Biochemist: The target is a YCII-related domain-containing protein from Pseudomonadota, possibly just one domain of it, and the binder is an antibody Fv with heavy (HC) and light (LC) chains, each numbered sequentially.

Target: MQFLALYTADSMGPPDAEHMKKMGALIDKQKKAGKLISTGGLKLRDKNGLRIRQKNGAATIENGGAAWAGATGWALLQAETREELVADVKEFLAVAGDGVSEVIEISDAPPEMKS

Starting design: VH: QVQLQQSGAELVKPGASVKLSCKASGYTFTNYLMYWVKQRPGQGLEWIGEIYPKDDDTNFNEKFKSKATLTVDKSSSTAYMQLSSLTSEDSAVYYCTRGTYFRYWGQGTLVTVSA VL: DIQMTQSPASLSVSVGETVTITCRASENIKGMVAWYQQKQGKSPQLLVYAADILKDGVPSRFSGSGSGTQYSLKINSLQSEDFGSYYCQHTWGLPLTFGGGTKLEIK

Predicted structure:
């Protein structure tokens, strides 16, 4: 099973050098344990967010504002059970700090084209 | 199903070396760290070190850094641990294990060092 | 290095009793604790990981708890098959270290 995880910190502040070192070590560890496929940071949505809405065939663009606060990190995870996934996310939060990880299972790929 | 099959018991003399093996099956050998753990008779458990088979990267408990050498053979999905300059303190059961939480264990290899 | 101080070292109890084994870490390990059971002549087996998550197939009479530096494994309604040795381990960083163990003997 594969999952998308989005992390939002409870408090803002730059992490110190020790924190960044621990996060790098965690990423390496989880990749080498077959749990983490890929991960990255997200820029703040209030200054860097974009919504593109299609309605009646026409697209409109909405740039971010203060009300768009949200996740600052993402990860693509895999686990054999939900319990293992929960443990992997707990390990991440132990390093990342107090906050919320929203975890959503990824659907299987669409069926191949039928004849 | 993940299985770790370890080599048989060893009876060796002080000062000699021994090479223990751990054959893995049921998973992609190169994608997961392999760990080694020592247990002396009637005593607790000690983490010796770990190896990542994909690139041979290793980490060791400082206590074992000059005692143990970890290698892998990717073609046979086998991890090895060589113990050098054996003393009576090296008489123990040695386990290979896989997973961040040591979910999968080999059956152990007894090494007896006797004069 | 993080030291794991496990207590008690041994315990003699009757079937049906409730047992608590504790581990104290020398620093905050953020819930990164695993617990193992080892029966005589067998490999250790994972019981609990991430402080409070039971491995699949482990009976619900086992539970883990704790935070910061203090962690516990609890066995409710002890069964005869539960005797053996128990070990805690932190997974917070390297080196990985284990508690000294608790030998659980049936009275």
């Amino acid at each position: 099973m594969q999952f998308l995880a989005l992390y939002t910190a409870d408090s803002m502040g730059p992490p110190d050098a020790e924190h960044m070192k621990k996060m790098g070590a965690l990423i390496d560890k989880q990749k080498k344990a077959g749990k983490l496929i890929s991960t990255g940071g997200l820029k703040l949505r209030d200054k860097n967010g974009l919504r593109i809405r299609q309605k009646n065939g026409a697209a409109t663009i909405e740039n971010g504002g203060a009300a768009w606060a949200g996740a600052t990190g993402w990860a693509l995870l895999q686990a054999e059970t939900r319990e293992e996934l929960v443990a992997d996310v707990k390990e991440f939060l132990a390093v990342a700090g107090d906050g919320v990880s929203e975890v959503i299972e990824i659907s299987d790929a669409p069926p191949e084209m039928k004849s | 199903q993940v299985q770790l099959q370890q080599s048989g018991a060893e009876l060796v003399k002080p000062g000699a070396s021994v090479k223990l093996s751990c054959k893995a099956s049921g998973y992609t050998f190169t994608n997961y760290l392999m760990y080694w753990v020592k247990q002396r008779p009637g005593q607790g458990l000690e983490w010796i070190g770990e190896i990542y088979p994909k690139d041979d990267d290793t980490n060791f408990n400082e206590k074992f850094k000059s005692k143990a050498t970890l290698t892998v053979d990717k073609s046979s999905s086998t991890a090895y641990m060589q113990l050098s300059s054996l003393t009576s303190e090296d008489s123990a059961v040695y386990y290979c294990t896989r997973g961040t939480y040591f979910r999968y264990w080999g059956q152990g290899t007894l090494v007896t060092v006797s004069a | 290095d993080i030291q794991m101080t496990q207590s008690p070292a041994s315990l003699s109890v009757s079937v049906g009793e409730t047992v608590t084994i504790t581990c104290r870490a020398s620093e905050n390990i953020k819930g990164m604790v695993a617990w193992y059971q080892q029966k005589q002549g067998k490999s250790p087996q994972l019981l609990v990981y991430a402080a409070d998550i039971l491995k699949d197939g482990v009976p619900s009479r086992f539970s883990g708890s704790g935070s910061g530096t203090q962690y516990s494994l609890k066995i409710n309604s002890l069964q005869s098959e539960d005797f053996g040795s128990y070990y805690c381990q932190h997974t917070w960083g390297l080196p990985l270290t284990f508690g000294g163990g608790t030998k659980l003997e049936i009275k």

How does the antibody sit?

Structural biologist: All structures and binding outcomes here come from computation, and none from measurement. The Fv covers a charged, largely helical surface. HC Y52 and D57 meet target K32, while HC R103 pairs with target E84. LC D52 forms a salt bridge with target K90, and LC W92 rests against target K22, A94 and V95.

Biochemist: What does LC D52Y do?

Structural biologist: Predicted binding is sharply reduced, and the complex can no longer be modelled reliably. Tyrosine cannot keep this CDR-L2 salt bridge to target K90, so the lost charge or added bulk is probably responsible.

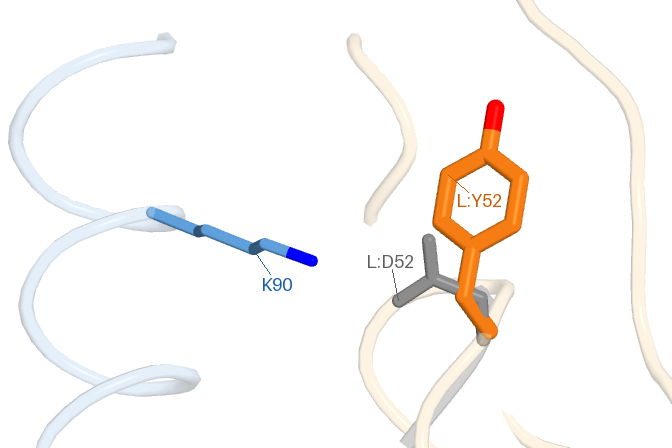
LC D52Y beside target K90, with the old side chain gray, the new one orange and target residues blue. These views use one predicted model apiece and draw its polar contacts as dashes; a bond that most other predictions lack is treated as absent in the text.

Biochemist: What about HC N31K and D56G with LC W92F?

Structural biologist: This variant badly underperforms in silico, with no trustworthy placement. HC N31 only grazes target K31, K32 and G34, HC D56 has no stable contact, and LC W92 covers target K22, A94 and V95. A lysine near lysines or a smaller ring could each hurt. We keep the starting design.

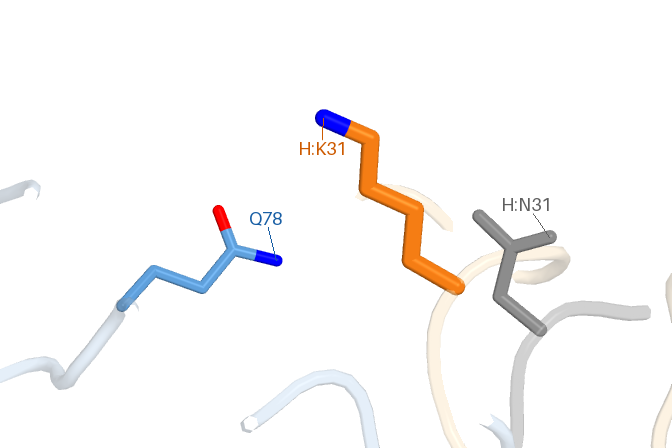
HC N31K, shown with target Q78.

Biochemist: And HC Y32A and Y52F with LC Y49K?

Structural biologist: Predicted binding is essentially unchanged. HC A32 gives up most of the tyrosine's contact with target A33 and G34, while HC F52 still lies against target K32. LC K49 stays on target A87 and adds a salt bridge to E83. Gains and losses may cancel, and the mutations are not kept.

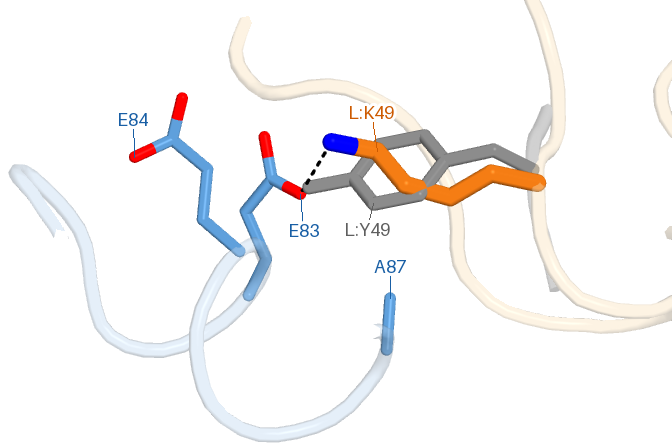
LC Y49K with target E83, E84 and A87.

Biochemist: How does LC T91Y fare, in CDR-L3?

Structural biologist: Computed binding goes up, making this the best design so far. The residue's backbone hydrogen bond to target K29 persists. HC Y101 gains contact with target K35 and a hydrogen bond to D88, though LC A50 loses touch with target K90. The benefit may be indirect, with the larger ring repositioning neighbouring loops.

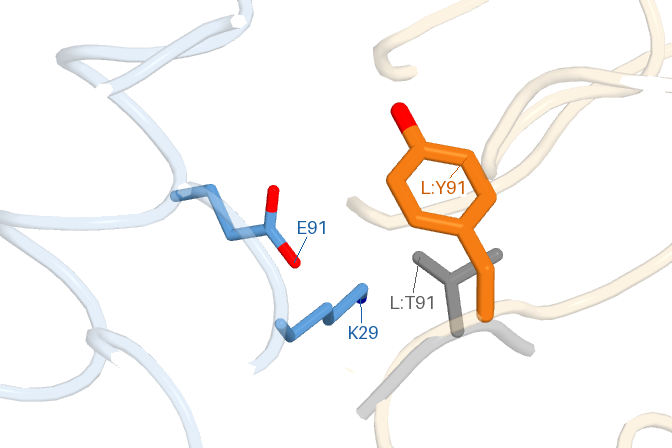
LC T91Y with target K29 and E91.

Biochemist: With that in place, what does the framework mutation LC Y49M do?

Structural biologist: Predicted binding is greatly improved, and we carry it forward. Methionine keeps the tyrosine's contacts with target E83, E84 and A87, but drops its hydrogen bond to the E84 backbone. LC A50 regains target K90, and HC Y104 reaches target E80. A flexible side chain plausibly lets the antibody settle better against this helix.

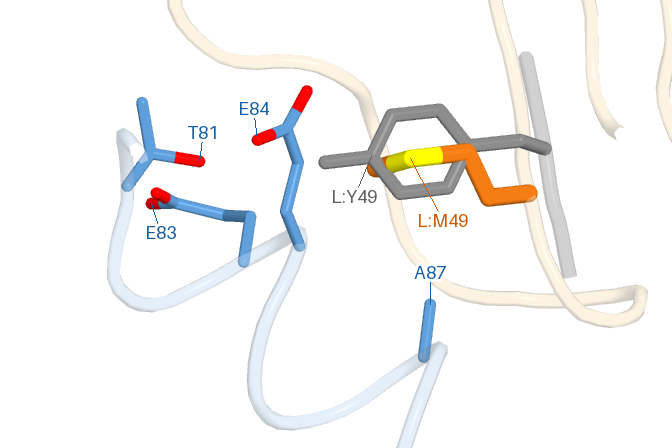
LC Y49M with target T81, E83, E84 and A87.

Biochemist: What happens with LC G93D?

Structural biologist: Computed binding holds level. Neither glycine nor aspartate engages the target consistently from this CDR-L3 position, so glycine stays.

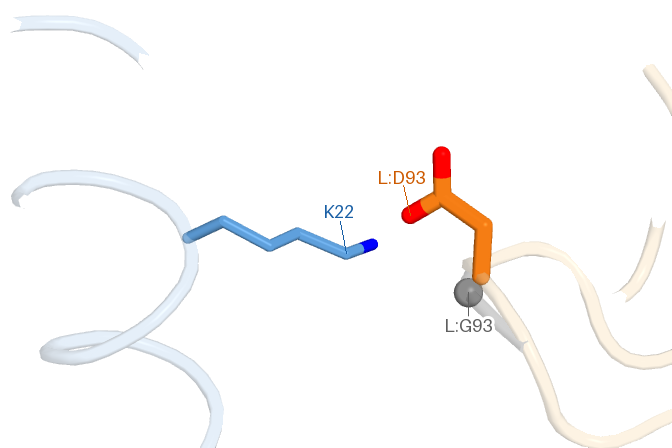
LC G93D, shown with target K22.

Biochemist: Suppose we combine HC Y52Q and R103N with LC D56S?

Structural biologist: That is computed to be strongly unfavorable against the best design so far. HC Q52 trades ring contact with target K32 for a hydrogen bond to its backbone. HC N103 replaces salt bridges to target E80 and E84 with a hydrogen bond to E84, and LC S56 loses contact with target T81. Neutralizing the arginine beside an acidic patch is a plausible cost, though it is not isolated.

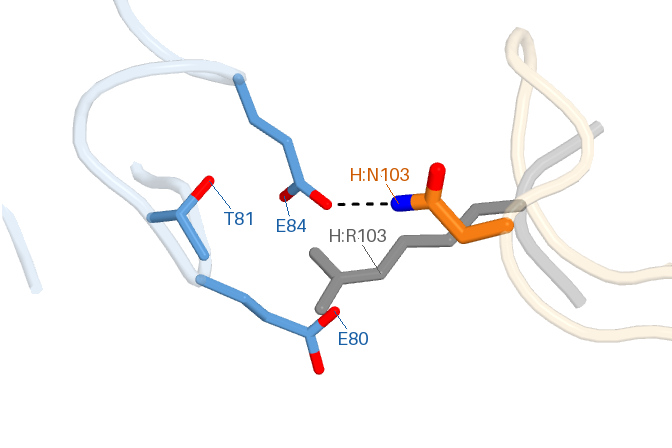
HC R103N with target E80, T81 and E84.

Biochemist: And HC Y52W, D57H and Y104L together?

Structural biologist: Computed binding goes down steeply. HC W52 still contacts target K32, but HC H57 loses the salt bridge to that lysine, and HC L104 loses the tyrosine's hydrogen bond and contact with target E80. Either polar loss could matter, and the variant is set aside.

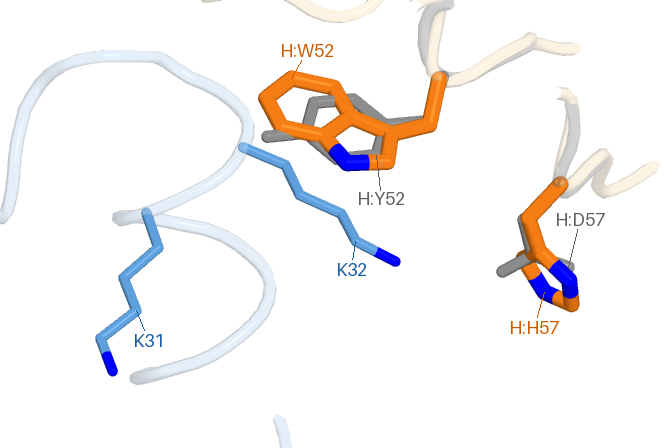
HC Y52W and D57H with target K31 and K32.

Biochemist: What does LC W92F do alone?

Structural biologist: It underperforms the best design so far in silico. Tryptophan covers target A94 and V95, whereas phenylalanine makes no lasting contact. The smaller ring apparently cannot reach this hydrophobic patch, so tryptophan stays.

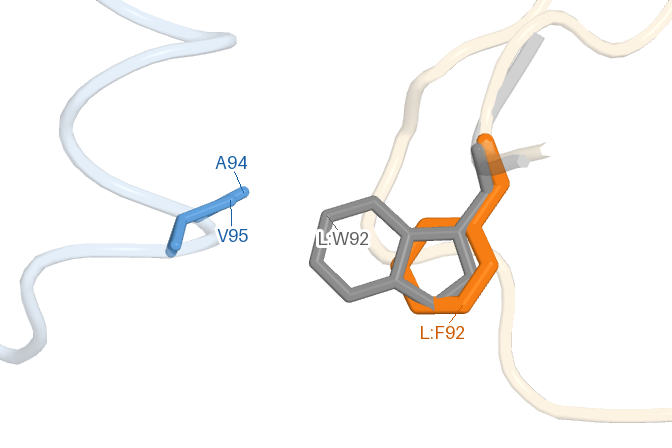
LC W92F with target A94 and V95.

Biochemist: How about HC Y32H and Y101R with LC M32F?

Structural biologist: Predicted binding is improved, and all three join the best design so far. HC H32 loses contact with target G34 but hydrogen-bonds to the A33 backbone. In CDR-H3, HC R101 exchanges a hydrogen bond to target D88 for salt bridges with E84, D88 and E91, despite sitting near the positive K35. LC F32 shifts from target K90 and E91 to L26, E91 and V95, and HC E50 now pairs with target K29. Arginine suits the acidic cluster and phenylalanine the hydrophobic residues, but the credit cannot be divided.

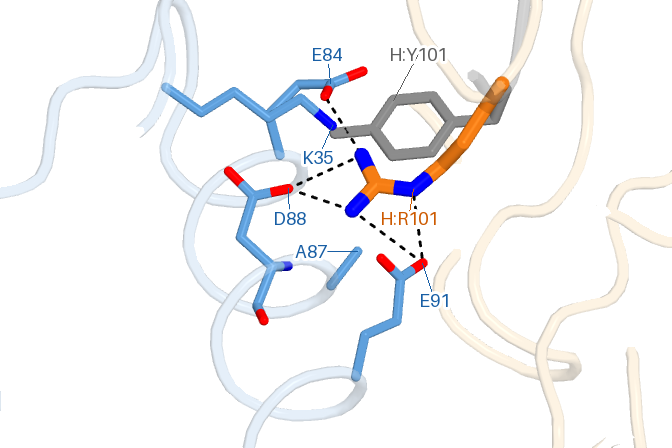
HC Y101R with target K35, E84, A87, D88 and E91.

Biochemist: What does HC D56G do by itself?

Structural biologist: It is neutral in silico and is not adopted. This CDR-H2 position has no persistent target contact either way, which suggests it was not the problem in the earlier combination.

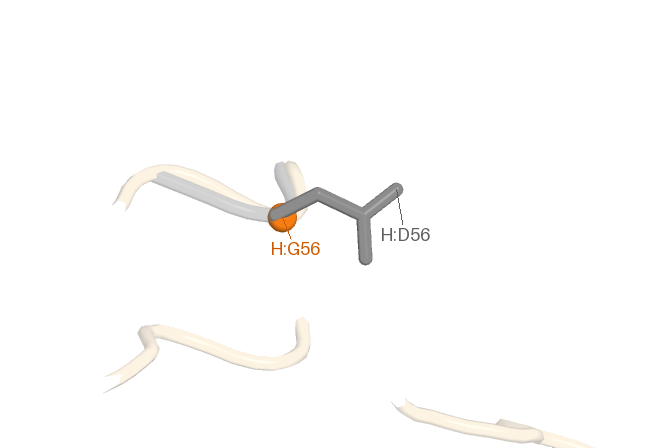
HC D56G, with no target residue close enough to draw.

Biochemist: And its neighbour, HC D55N?

Structural biologist: Predicted binding is about the same. Neither residue holds a contact with the target, so the charge appears to matter little. Aspartate remains.

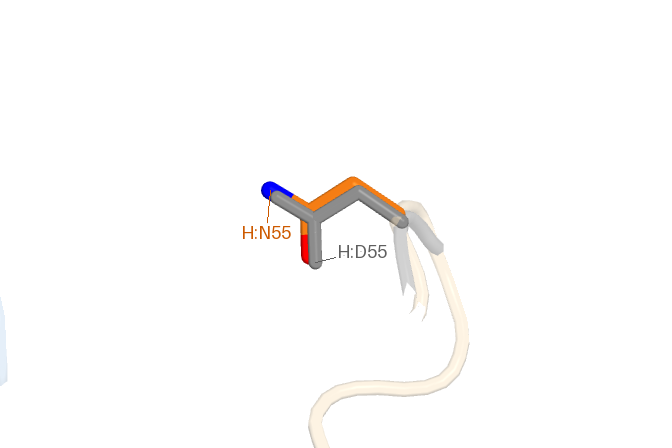
HC D55N, with no target residue near enough to show.

Biochemist: What about HC Y52D with LC K30I and I53W?

Structural biologist: Computed binding goes down drastically, leaving no dependable model of the complex. The variant removes the HC ring from target K32 and changes LC K30, which only brushes target A94. It also puts a bulky tryptophan where LC I53 fits against target E83, V86, A87 and K90. Crowding is possible, but the cause is unresolved, and we keep none of them.

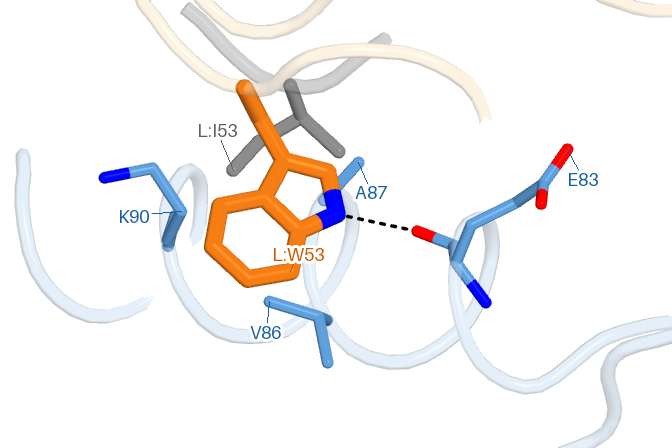
LC I53W with target E83, V86, A87 and K90.

Biochemist: And HC Y52D and R103S with LC D52W?

Structural biologist: This is also computed to be highly unfavorable, with the binding mode uncertain. Besides the ring on target K32, it removes the side chains that form salt bridges to target E80, E84 and K90. Any of these losses could contribute, so the best design so far stands.

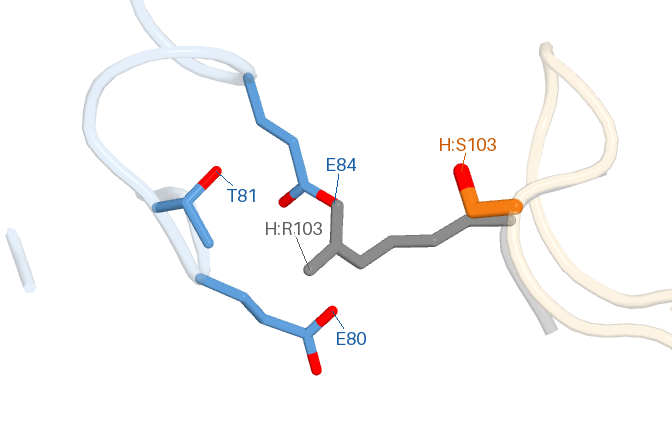
HC R103S with target E80, T81 and E84.

Biochemist: What does HC Y52F do alone?

Structural biologist: Predicted binding is effectively unchanged. Phenylalanine lies against target K32 as tyrosine does, suggesting the hydroxyl is dispensable. Tyrosine is retained.

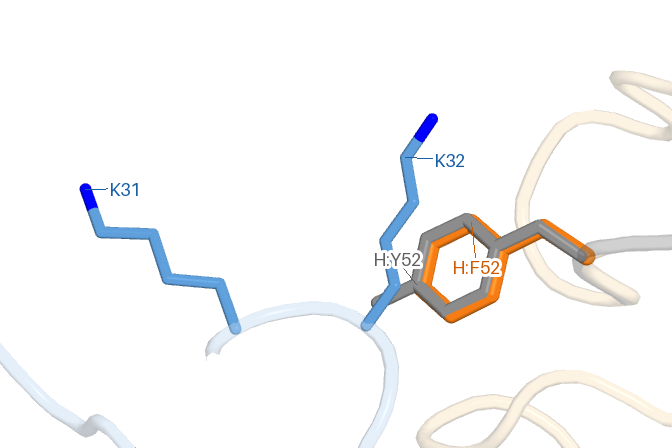
HC Y52F with target K31 and K32.

Biochemist: Which design is best overall?

Structural biologist: The one carrying HC Y32H and Y101R with LC M32F, Y49M and T91Y. It far outperforms the start in silico, and its interface is predicted with confidence.

Final design: VH: QVQLQQSGAELVKPGASVKLSCKASGYTFTNHLMYWVKQRPGQGLEWIGEIYPKDDDTNFNEKFKSKATLTVDKSSSTAYMQLSSLTSEDSAVYYCTRGTRFRYWGQGTLVTVSA VL: DIQMTQSPASLSVSVGETVTITCRASENIKGFVAWYQQKQGKSPQLLVMAADILKDGVPSRFSGSGSGTQYSLKINSLQSEDFGSYYCQHYWGLPLTFGGGTKLEIK

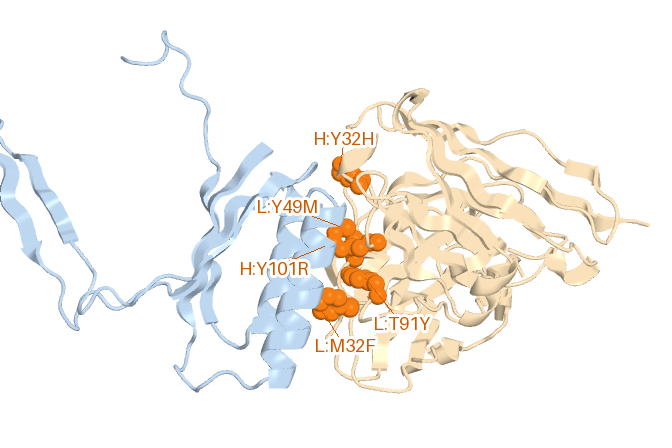
The whole final complex, with the target pale blue, the binder pale orange and side chains that differ from the start as orange spheres.

Biochemist: So what does this target want from a binder?

Structural biologist: The predictions favor matched charges. Arginines at HC 98, 101 and 103 face target E80, E84, D88 and E91, while the acidic HC E50, HC D57 and LC D52 pair with target K29, K32 and K90, respectively.

They also favor well-fitted nonpolar surfaces: flexible methionine at LC 49 and isoleucine at LC 53 around target A87, phenylalanine at LC 32 and tryptophan at LC 92 around target V95, and tyrosine at LC 91 against target E91. At HC 52, tyrosine or phenylalanine suits target K32. HC 55, HC 56 and LC 93 tolerate the changes tried, without predicted gain.

Avoid replacing LC D52 with a bulky aromatic or shrinking LC W92. Be wary too of removing the charges at HC 57 and 103 or the ring at HC 52, or of enlarging LC I53, though the predicted losses there come only from combined mutations.